Side-chain changes in a nanobody against 3-dehydroquinate dehydratase

The target is 3-dehydroquinate dehydratase from Notoacmeibacter: MKLAVVSSPVPGQVNAVLSNVALYLEQRSWRLAGLVQSDVDRPDRRHADMHVRVLPNGETFRISQDLGSNSRGCRLDTASLEAAVGIVTEAMSGDIDLLIVNKFGKQEAQGGGFHALIGEAVLRGIPVLTAVNNLNRAAFDDFSGGLAHELPAVEEDILGWLSKSRVGRAA

The starting nanobody binder, numbered sequentially along its chain, is: EVQLVESGGGLVQAGGSLRLFCAASGFTDSNNYDAWLRQAPGKRREWVALIRPSGSTEYADSVKDRFTISRDNAKNTVSLQMNSLKPEDTAIYFCARYSKRYGLLWGQGTQVTVSS

This is the structural model for those sequences.
């Protein structure tokens, strides 16, 4: 199964490594779909003014920080999430080399958000990279049947897995 | 309890045809994505065909125009018609389903062997 989940005990490391992988692959003409976290104008670390970048079109949405639950929570509001899902759904009608979903979060754990797009991509043999926190891990394991590939937040390990996974999709 | 069970595998000569079936049982939802994948000896599992809830289909380039995926919701079956079979089509074939309620489900696989 071409589904990988990236984890790290270091806050923010997964988002940073997934964003770096996306930039690296875009420079190498990989056709990406999904979303990664981005920092508009390298924002001040004292303020949580963070965005996601939707692939492939590059549209950005502001993330709300949920301080009342998990500090790992960079969350799109429901309307922005639906808009991002719509953009990626349309992109999935074309040739895509990788679906990156930076977080399998609360919406996905409830069967919404990117849940169906991840399922479709796996069934189409499109490699999928995602991440999950401890709160949503049980839902992710139920969704994947425990068959997802576990990766550390290390760029070389992720790129190595992607190279092997892409071989099954001759262009 | 939800389950996918493949059948119809076997030995066939090159140029021949075979039809695989996937019996889906215990699902209480509709609008499922269904797929066939295969794993050749010593190789990684690769995607073969997909059918969406809408009925639209997609195929791997290696099987396009030779294989046909179809779904019969009344019989709870997904089928793969395989024509013009080649020795390189030899593999264990798996059906798979994405269900919003039940997630990703996999069958146990059925062996297809194509002899020259």
């Amino acid at each position: 199964m071409k589904l990988a989940v990236v984890s790290s005990p270091v806050p923010g490391q997964v988002n940073a490594v997934l964003s770096n992988v996306a930039l690296y692959l875009e420079q190498r003409s990989w056709r990406l779909a999904g979303l990664v976290q981005s920092d508009v104008d390298r924002p001040d670390r004292r303020h949580a003014d963070m965005h996601v970048r939707v692939l492939p079109n590059g549209e950005t949405f502001r993330i709300s920080q949920d301080l009342g639950s998990n500090s790992r929570g960079c969350r799109l509001d429901t309307a922005s999430l639906e808009a991002a899902v719509g953009i990626v759904t349309e992109a999935m009608s074309g040739d895509i080399d990788l679906l990156i979903v930076n977080k399998f979060g609360k919406q996905e754990a409830q069967g919404g958000g990117f849940h169906a797009l991840i399922g479709e991509a796996v069934l189409r043999g499109i490699p999928v990279l995602t991440a999950v926190n401890n709160l949503n891990r049980a839902a992710f394991d139920d969704f994947s049947g425990g068959l997802a590939h576990e990766l550390p937040a290390v760029e070389e390990d992720i790129l190595g897995w992607l190279s092997k996974s892409r071989v099954g999709r001759a262009a | 309890e939800v389950q996918l069970v493949e059948s119809g595998g076997g030995l066939v000569q090159a140029g021949g045809s075979l039809r695989l079936f996937c019996a889906a049982s215990g699902f209480t939802d509709s609008n499922n994505y269904d797929a066939w994948l295969r794993q050749a000896p010593g190789k990684r599992r690769e995607w073969v065909a997909l059918i969406r809830p809408s009925g639209s289909t997609e195929y791997a380039d290696s099987v396009k125009d030779r294989f046909t995926i179809s779904r019969d919701n009344a019989k709870n079956t997904v089928s793969l018609q395989m024509n013009s079979l080649k020795p390189e089509d030899t593999a264990i074939y798996f059906c798979a389903r994405y269900s919003k309620r039940y997630g990703l489900l996999w069958g146990q696989g059925t062996q297809v062997t194509v002899s020259s």

All structures and binding outcomes here are computed predictions, with no experiment behind them.

Step 1. Does changing the binder's Ala35 to Ile in CDR1 and Arg52 to Asp in CDR2 raise, lower or preserve binding?

Prediction: It lowers it sharply. In the template, meaning the best design so far, Ala35 rests against target Leu123, while Arg52 forms a salt bridge with target Glu120. The variant has no reliable pose. Ile may crowd Leu123 and Asp may repel Glu120, but their effects cannot be separated.

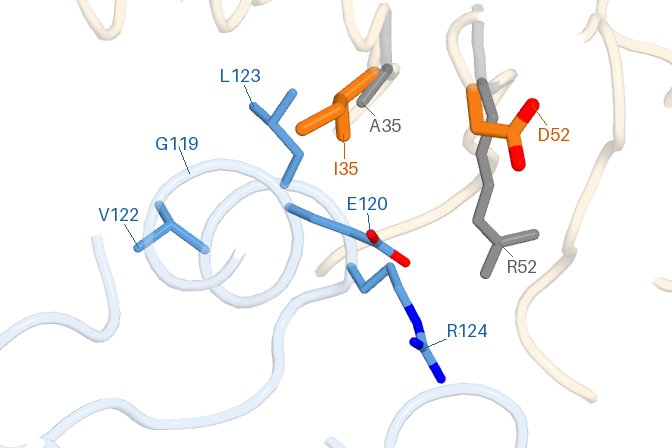
Ala35 to Ile and Arg52 to Asp overlaid on the template's pose near target Glu120 and Leu123, with old side chains gray, new ones orange and target residues blue. Throughout, dashed lines are the polar contacts of just the one model drawn; a bond that most other predictions lack is treated as absent in the text.

Step 2. Is binder Leu104 to Tyr, in CDR3, an upgrade over the template?

Prediction: No, it is a large downgrade. Leu104 nestles against target Gly119, Val122, Leu123 and Phe143, sharing a backbone hydrogen bond with Phe143. With Tyr, no convincing complex emerges, perhaps because an aromatic ring fits this hydrophobic patch poorly.

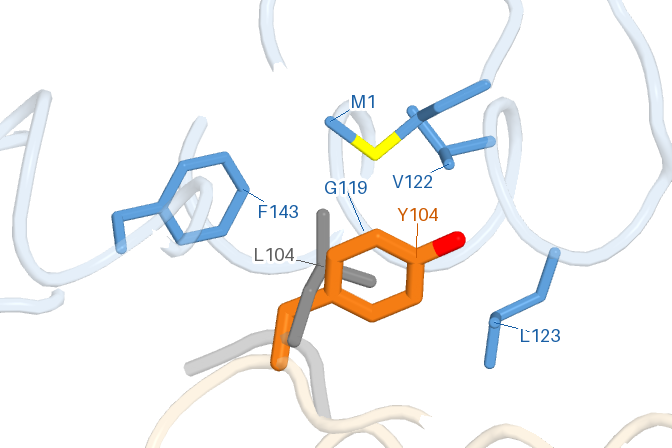
Leu104 to Tyr overlaid on the template's pose near target Val122, Leu123 and Phe143.

Step 3. What do binder Arg52 to Glu and Lys100 to Gly, in CDR3, do to affinity?

Prediction: They reduce it. The template's Arg52 pairs with target Glu120 and its Lys100 touches target Gly111, whereas the variant's placement is uncertain. Reversing the charge could cost the salt bridge, and Gly could loosen the loop.

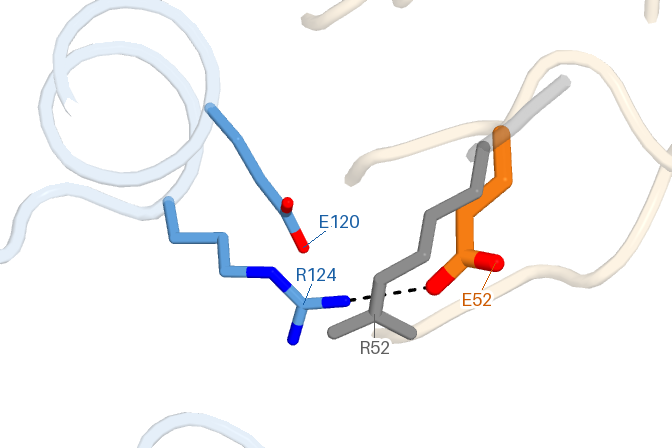
Arg52 to Glu with target Glu120 and Arg124.

Step 4. Can I order binder Arg101 to Glu, in CDR3, without worrying about losing binding?

Prediction: Yes, binding should improve. Neither side chain keeps steady contact with the target, so contacts do not explain the gain. Glu101 is carried forward into the template.

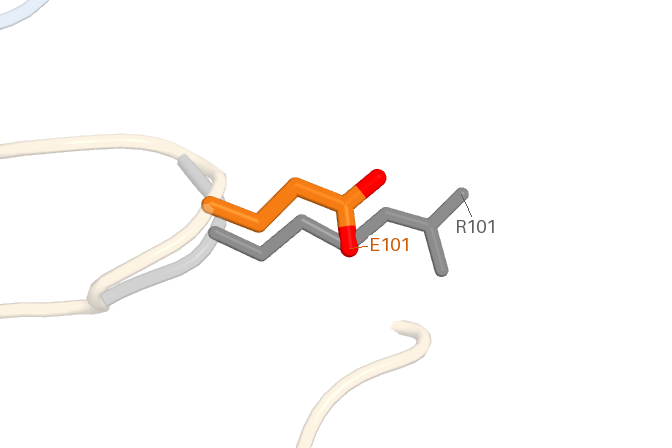
Arg101 to Glu, with no target residue near enough to draw.

Step 5. Where does binder Ala35 to Ile with Arg97 to Trp, in CDR3, stand relative to the template?

Prediction: Far behind it. Ala35 contacts target Leu123 and Arg97 just grazes it, but the variant finds no dependable pose. Extra bulk around Leu123 is a plausible cause, though Ile35 has again not been tested alone.

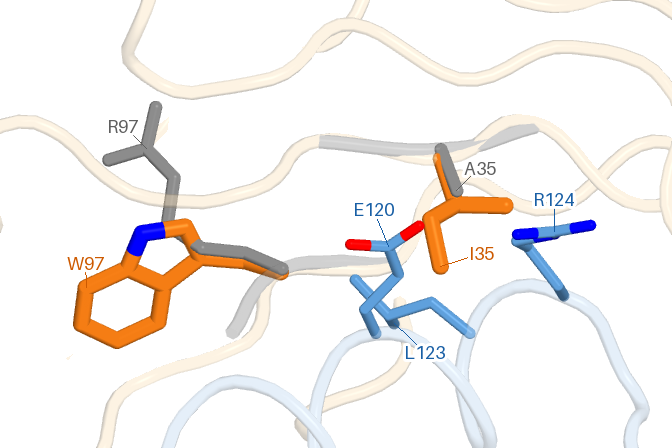
Ala35 to Ile and Arg97 to Trp overlaid on the template's pose near target Leu123.

Step 6. Could binder Ser54 to Asp, in CDR2, weaken the interaction?

Prediction: Unlikely; it should stay similar. Neither residue makes lasting contact with the target, which may be why the added charge is tolerated. The template keeps Ser54.

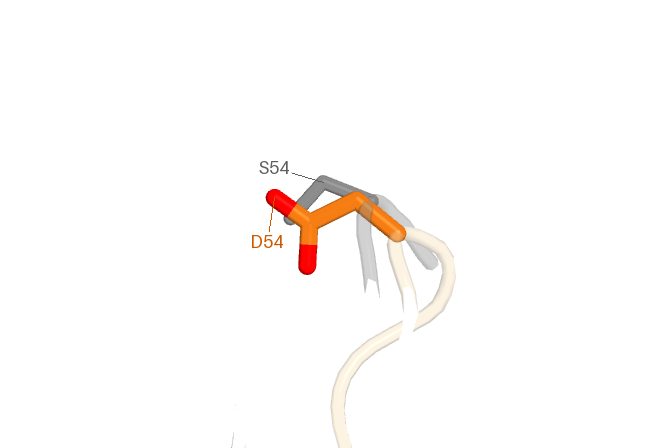
Ser54 to Asp, with no target residue within drawing range.

Step 7. Do binder Arg52 to Glu and Tyr102 to Leu, in CDR3, raise, lower or preserve binding?

Prediction: They lower it greatly. The salt bridge to target Glu120 gives way to two neighbouring negative charges, and binder Leu50 loses contact with Glu120 too. Position 102 only brushes target Asp142 before and after, so repulsion is the likelier, though unisolated, cause.

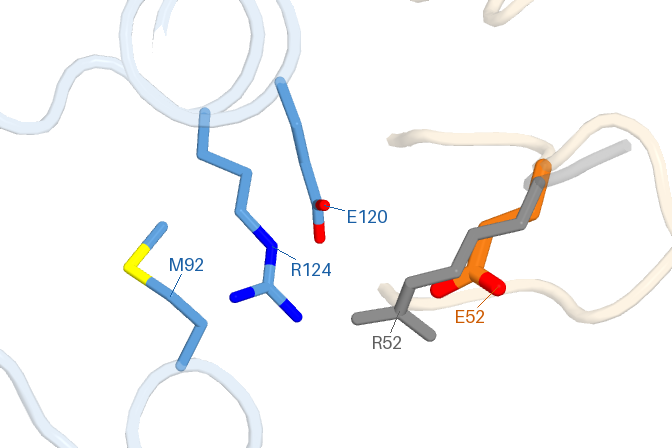
Arg52 to Glu with target Met92, Glu120 and Arg124.

Step 8. Is binder Tyr98 to Asn, in CDR3, an upgrade?

Prediction: No, it is a steep downgrade. Tyr98 hydrogen-bonds to target His115 and lies against His115, Ala116, Gly119, Leu123 and Phe143. The shorter Asn reaches only Gly119, and the lost contacts probably contribute to the drop.

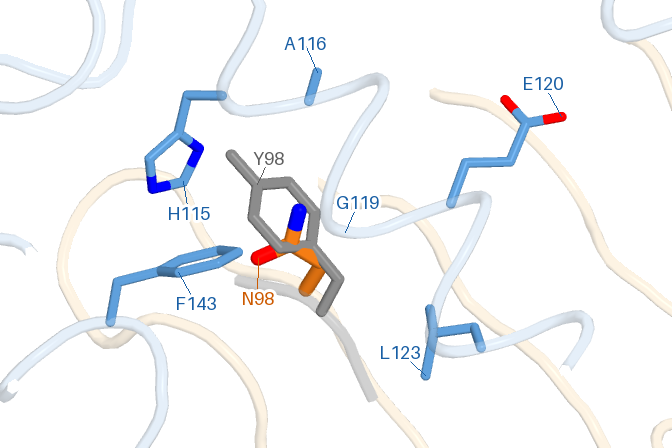
Tyr98 to Asn with target His115, Ala116, Gly119, Leu123 and Phe143.

Step 9. What do binder Glu58 to Trp, in CDR2, and Leu104 to Phe do to affinity?

Prediction: They reduce it severely. Glu58 forms a salt bridge with target Arg124 while sitting near the like-charged Glu120; Trp leans on target Ser93 instead. Phe104 keeps Leu's hydrophobic partners and adds target Met1, but loses the backbone hydrogen bond to Phe143.

Binder Arg52 gains a hydrogen bond to target Thr89's backbone, while binder Ala35 and Tyr98 stop packing against Leu123 and Ala116, respectively. This suggests a shifted fit, which either change could cause.

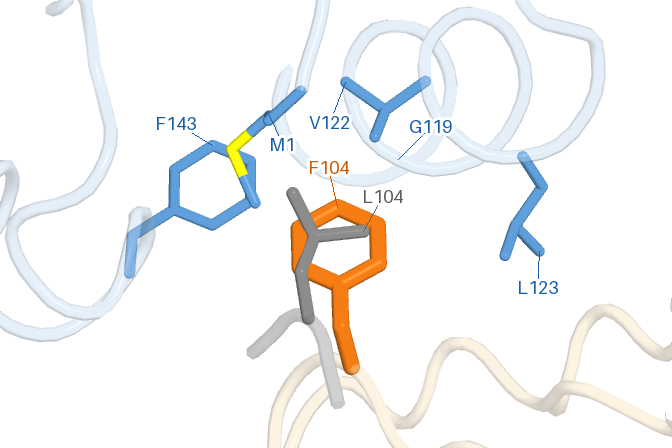
Leu104 to Phe with target Met1, Val122, Leu123 and Phe143.

Step 10. Can I order binder Tyr98 to Phe without risking binding?

Prediction: No, binding likely drops a long way. Phe retains most of the packing but loses target Ala116 and, lacking a hydroxyl, the hydrogen bond to His115. Binder Leu104 also leaves target Gly119 and Phe143 for Met1. The hydroxyl may help seat this ring and its neighbours.

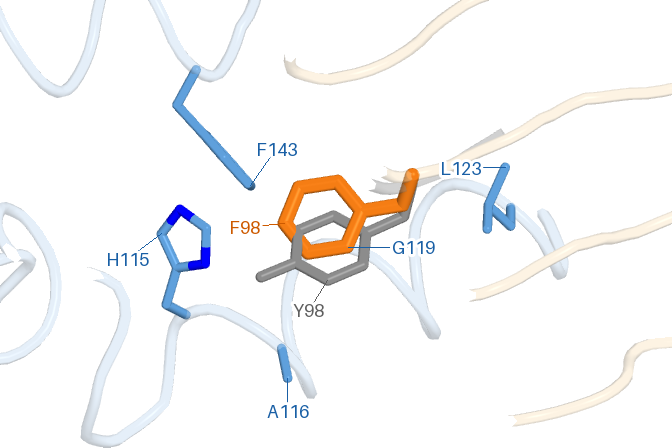
Tyr98 to Phe with target His115, Ala116 and Phe143.

Step 11. Where does binder Tyr98 to Ser with Tyr102 to Phe stand against the template?

Prediction: About level with it. Ser98 touches only target Gly119 and Leu123, without the His115 hydrogen bond, and binder Leu104 loses Gly119. Phe102 skims target Asp142 as Tyr did. The contacts do not explain this tolerance, but Tyr98 is evidently not indispensable in every context. The template is unchanged.

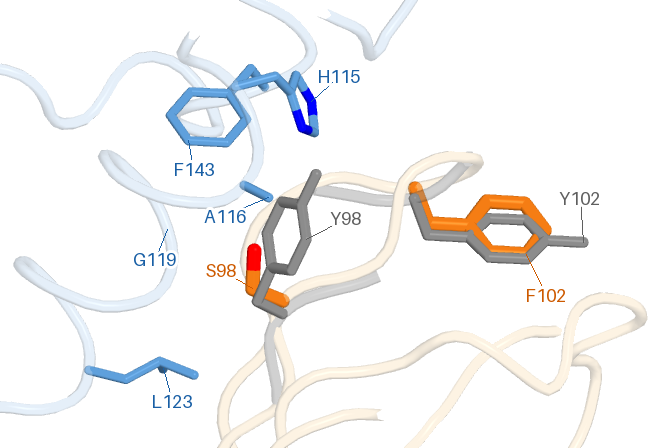
Tyr98 to Ser and Tyr102 to Phe with target His115, Gly119 and Leu123.

Step 12. Could binder Ala35 to Tyr with Leu50 to Ile, in CDR2, weaken the interaction?

Prediction: Yes, it likely weakens it greatly. Both original residues touch target Leu123, and Leu50 also meets Glu120 and Arg124. The variant cannot be placed with confidence. A large ring at 35 or earlier branching at 50 could spoil the close fit.

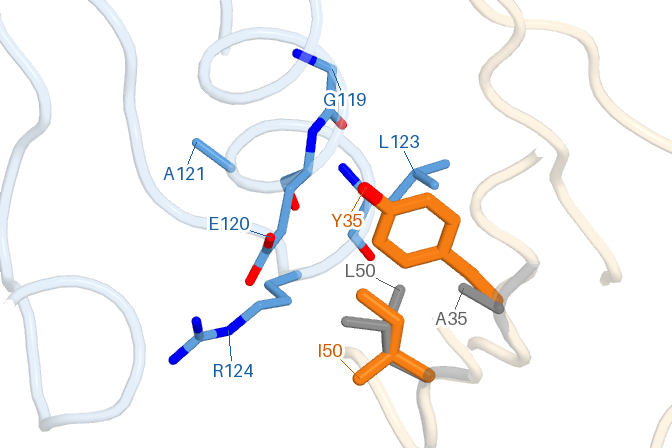
Ala35 to Tyr and Leu50 to Ile overlaid on the template's pose near target Glu120, Leu123 and Arg124.

Step 13. Does binder Ala96 to Val, at the base of CDR3, raise, lower or preserve binding?

Prediction: It lowers it drastically. Ala96 only grazes target Leu123, yet Val leaves no trustworthy pose. The added methyl groups may crowd the interface or disturb the nanobody's own packing.

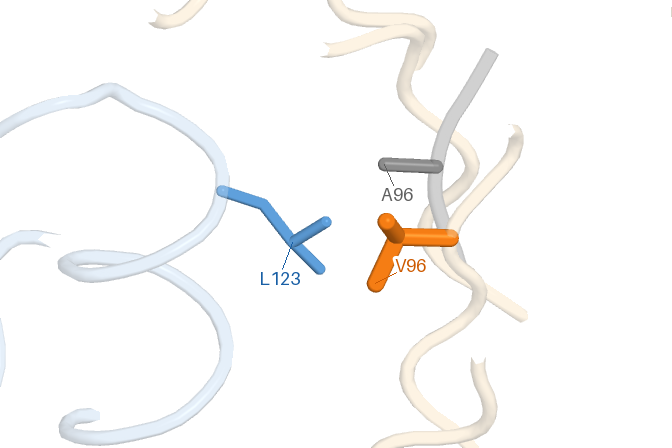
Ala96 to Val with target Leu123.

Step 14. Is binder Tyr33 to Arg, in CDR1, with Tyr98 to Gln an upgrade?

Prediction: No, it is a major downgrade. Arg33 keeps Tyr's contact with target Glu120, adding a salt bridge there and packing against Leu123. Gln98 hydrogen-bonds to both the side chain and backbone of target His115, but loses Ala116, Leu123 and Phe143. The new polar bonds apparently do not compensate for replacing both rings.

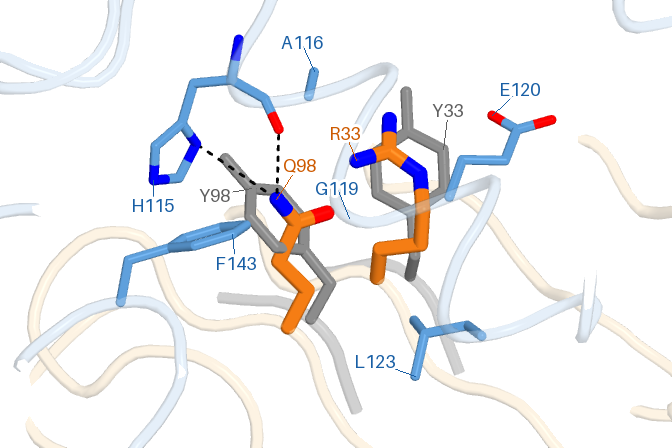
Tyr33 to Arg and Tyr98 to Gln with target His115, Glu120, Leu123 and Phe143.

Step 15. What do binder Ser54 to Asp and Glu58 to Asp do to affinity?

Prediction: They raise it. Asp54 makes no steady contact, just like Ser. The shorter Asp58 gives up the salt bridge to target Arg124, now scarcely touching it, but no longer sits near target Glu120. Since Asp54 alone was neutral, the gain probably comes from Asp58 or the pairing, perhaps through reduced repulsion. Both changes are kept.

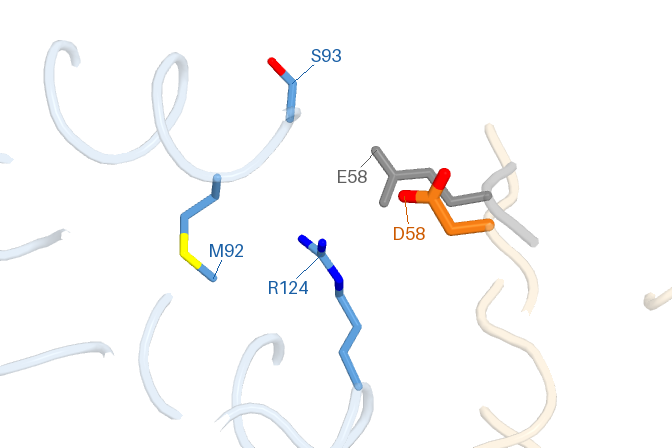
Glu58 to Asp with target Met92, Ser93 and Arg124.

The best design combines Ser54 to Asp, Glu58 to Asp and Arg101 to Glu, and is predicted to bind far better than the start, with a confidently modelled interface: EVQLVESGGGLVQAGGSLRLFCAASGFTDSNNYDAWLRQAPGKRREWVALIRPDGSTDYADSVKDRFTISRDNAKNTVSLQMNSLKPEDTAIYFCARYSKEYGLLWGQGTQVTVSS

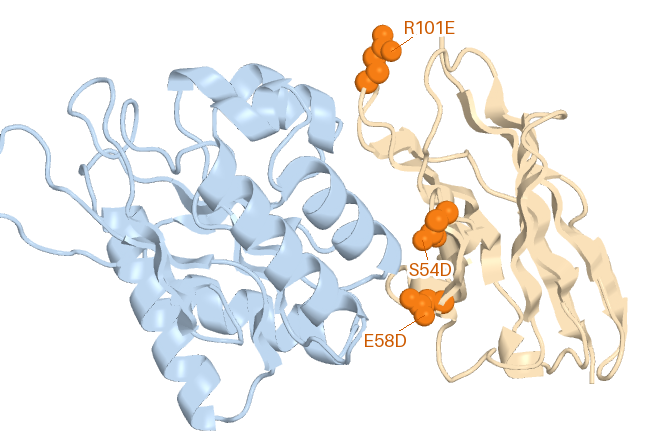
The final complex, with the target pale blue, the binder pale orange and the changed side chains as orange spheres.

The predictions favor a binder that fits closely against the target's helical surface from His115 to Arg124, together with Phe143. They favor Leu at binder position 104 on the hydrophobic patch and Tyr at 98 reaching His115, although Ser98 is tolerated alongside Phe102. Around target Glu120 they favor keeping binder Tyr33, Leu50 and a positive Arg52, with Trp47 against target Arg124 and Lys100 against Gly111.

Acidic residues suit binder positions 54, 58 and 101, which make little direct contact. The changes to avoid are a negative charge at 52, aromatic rings at 104, and added bulk near target Leu123 at 35 or 96, though those at 35 and 52 were only tested in pairs.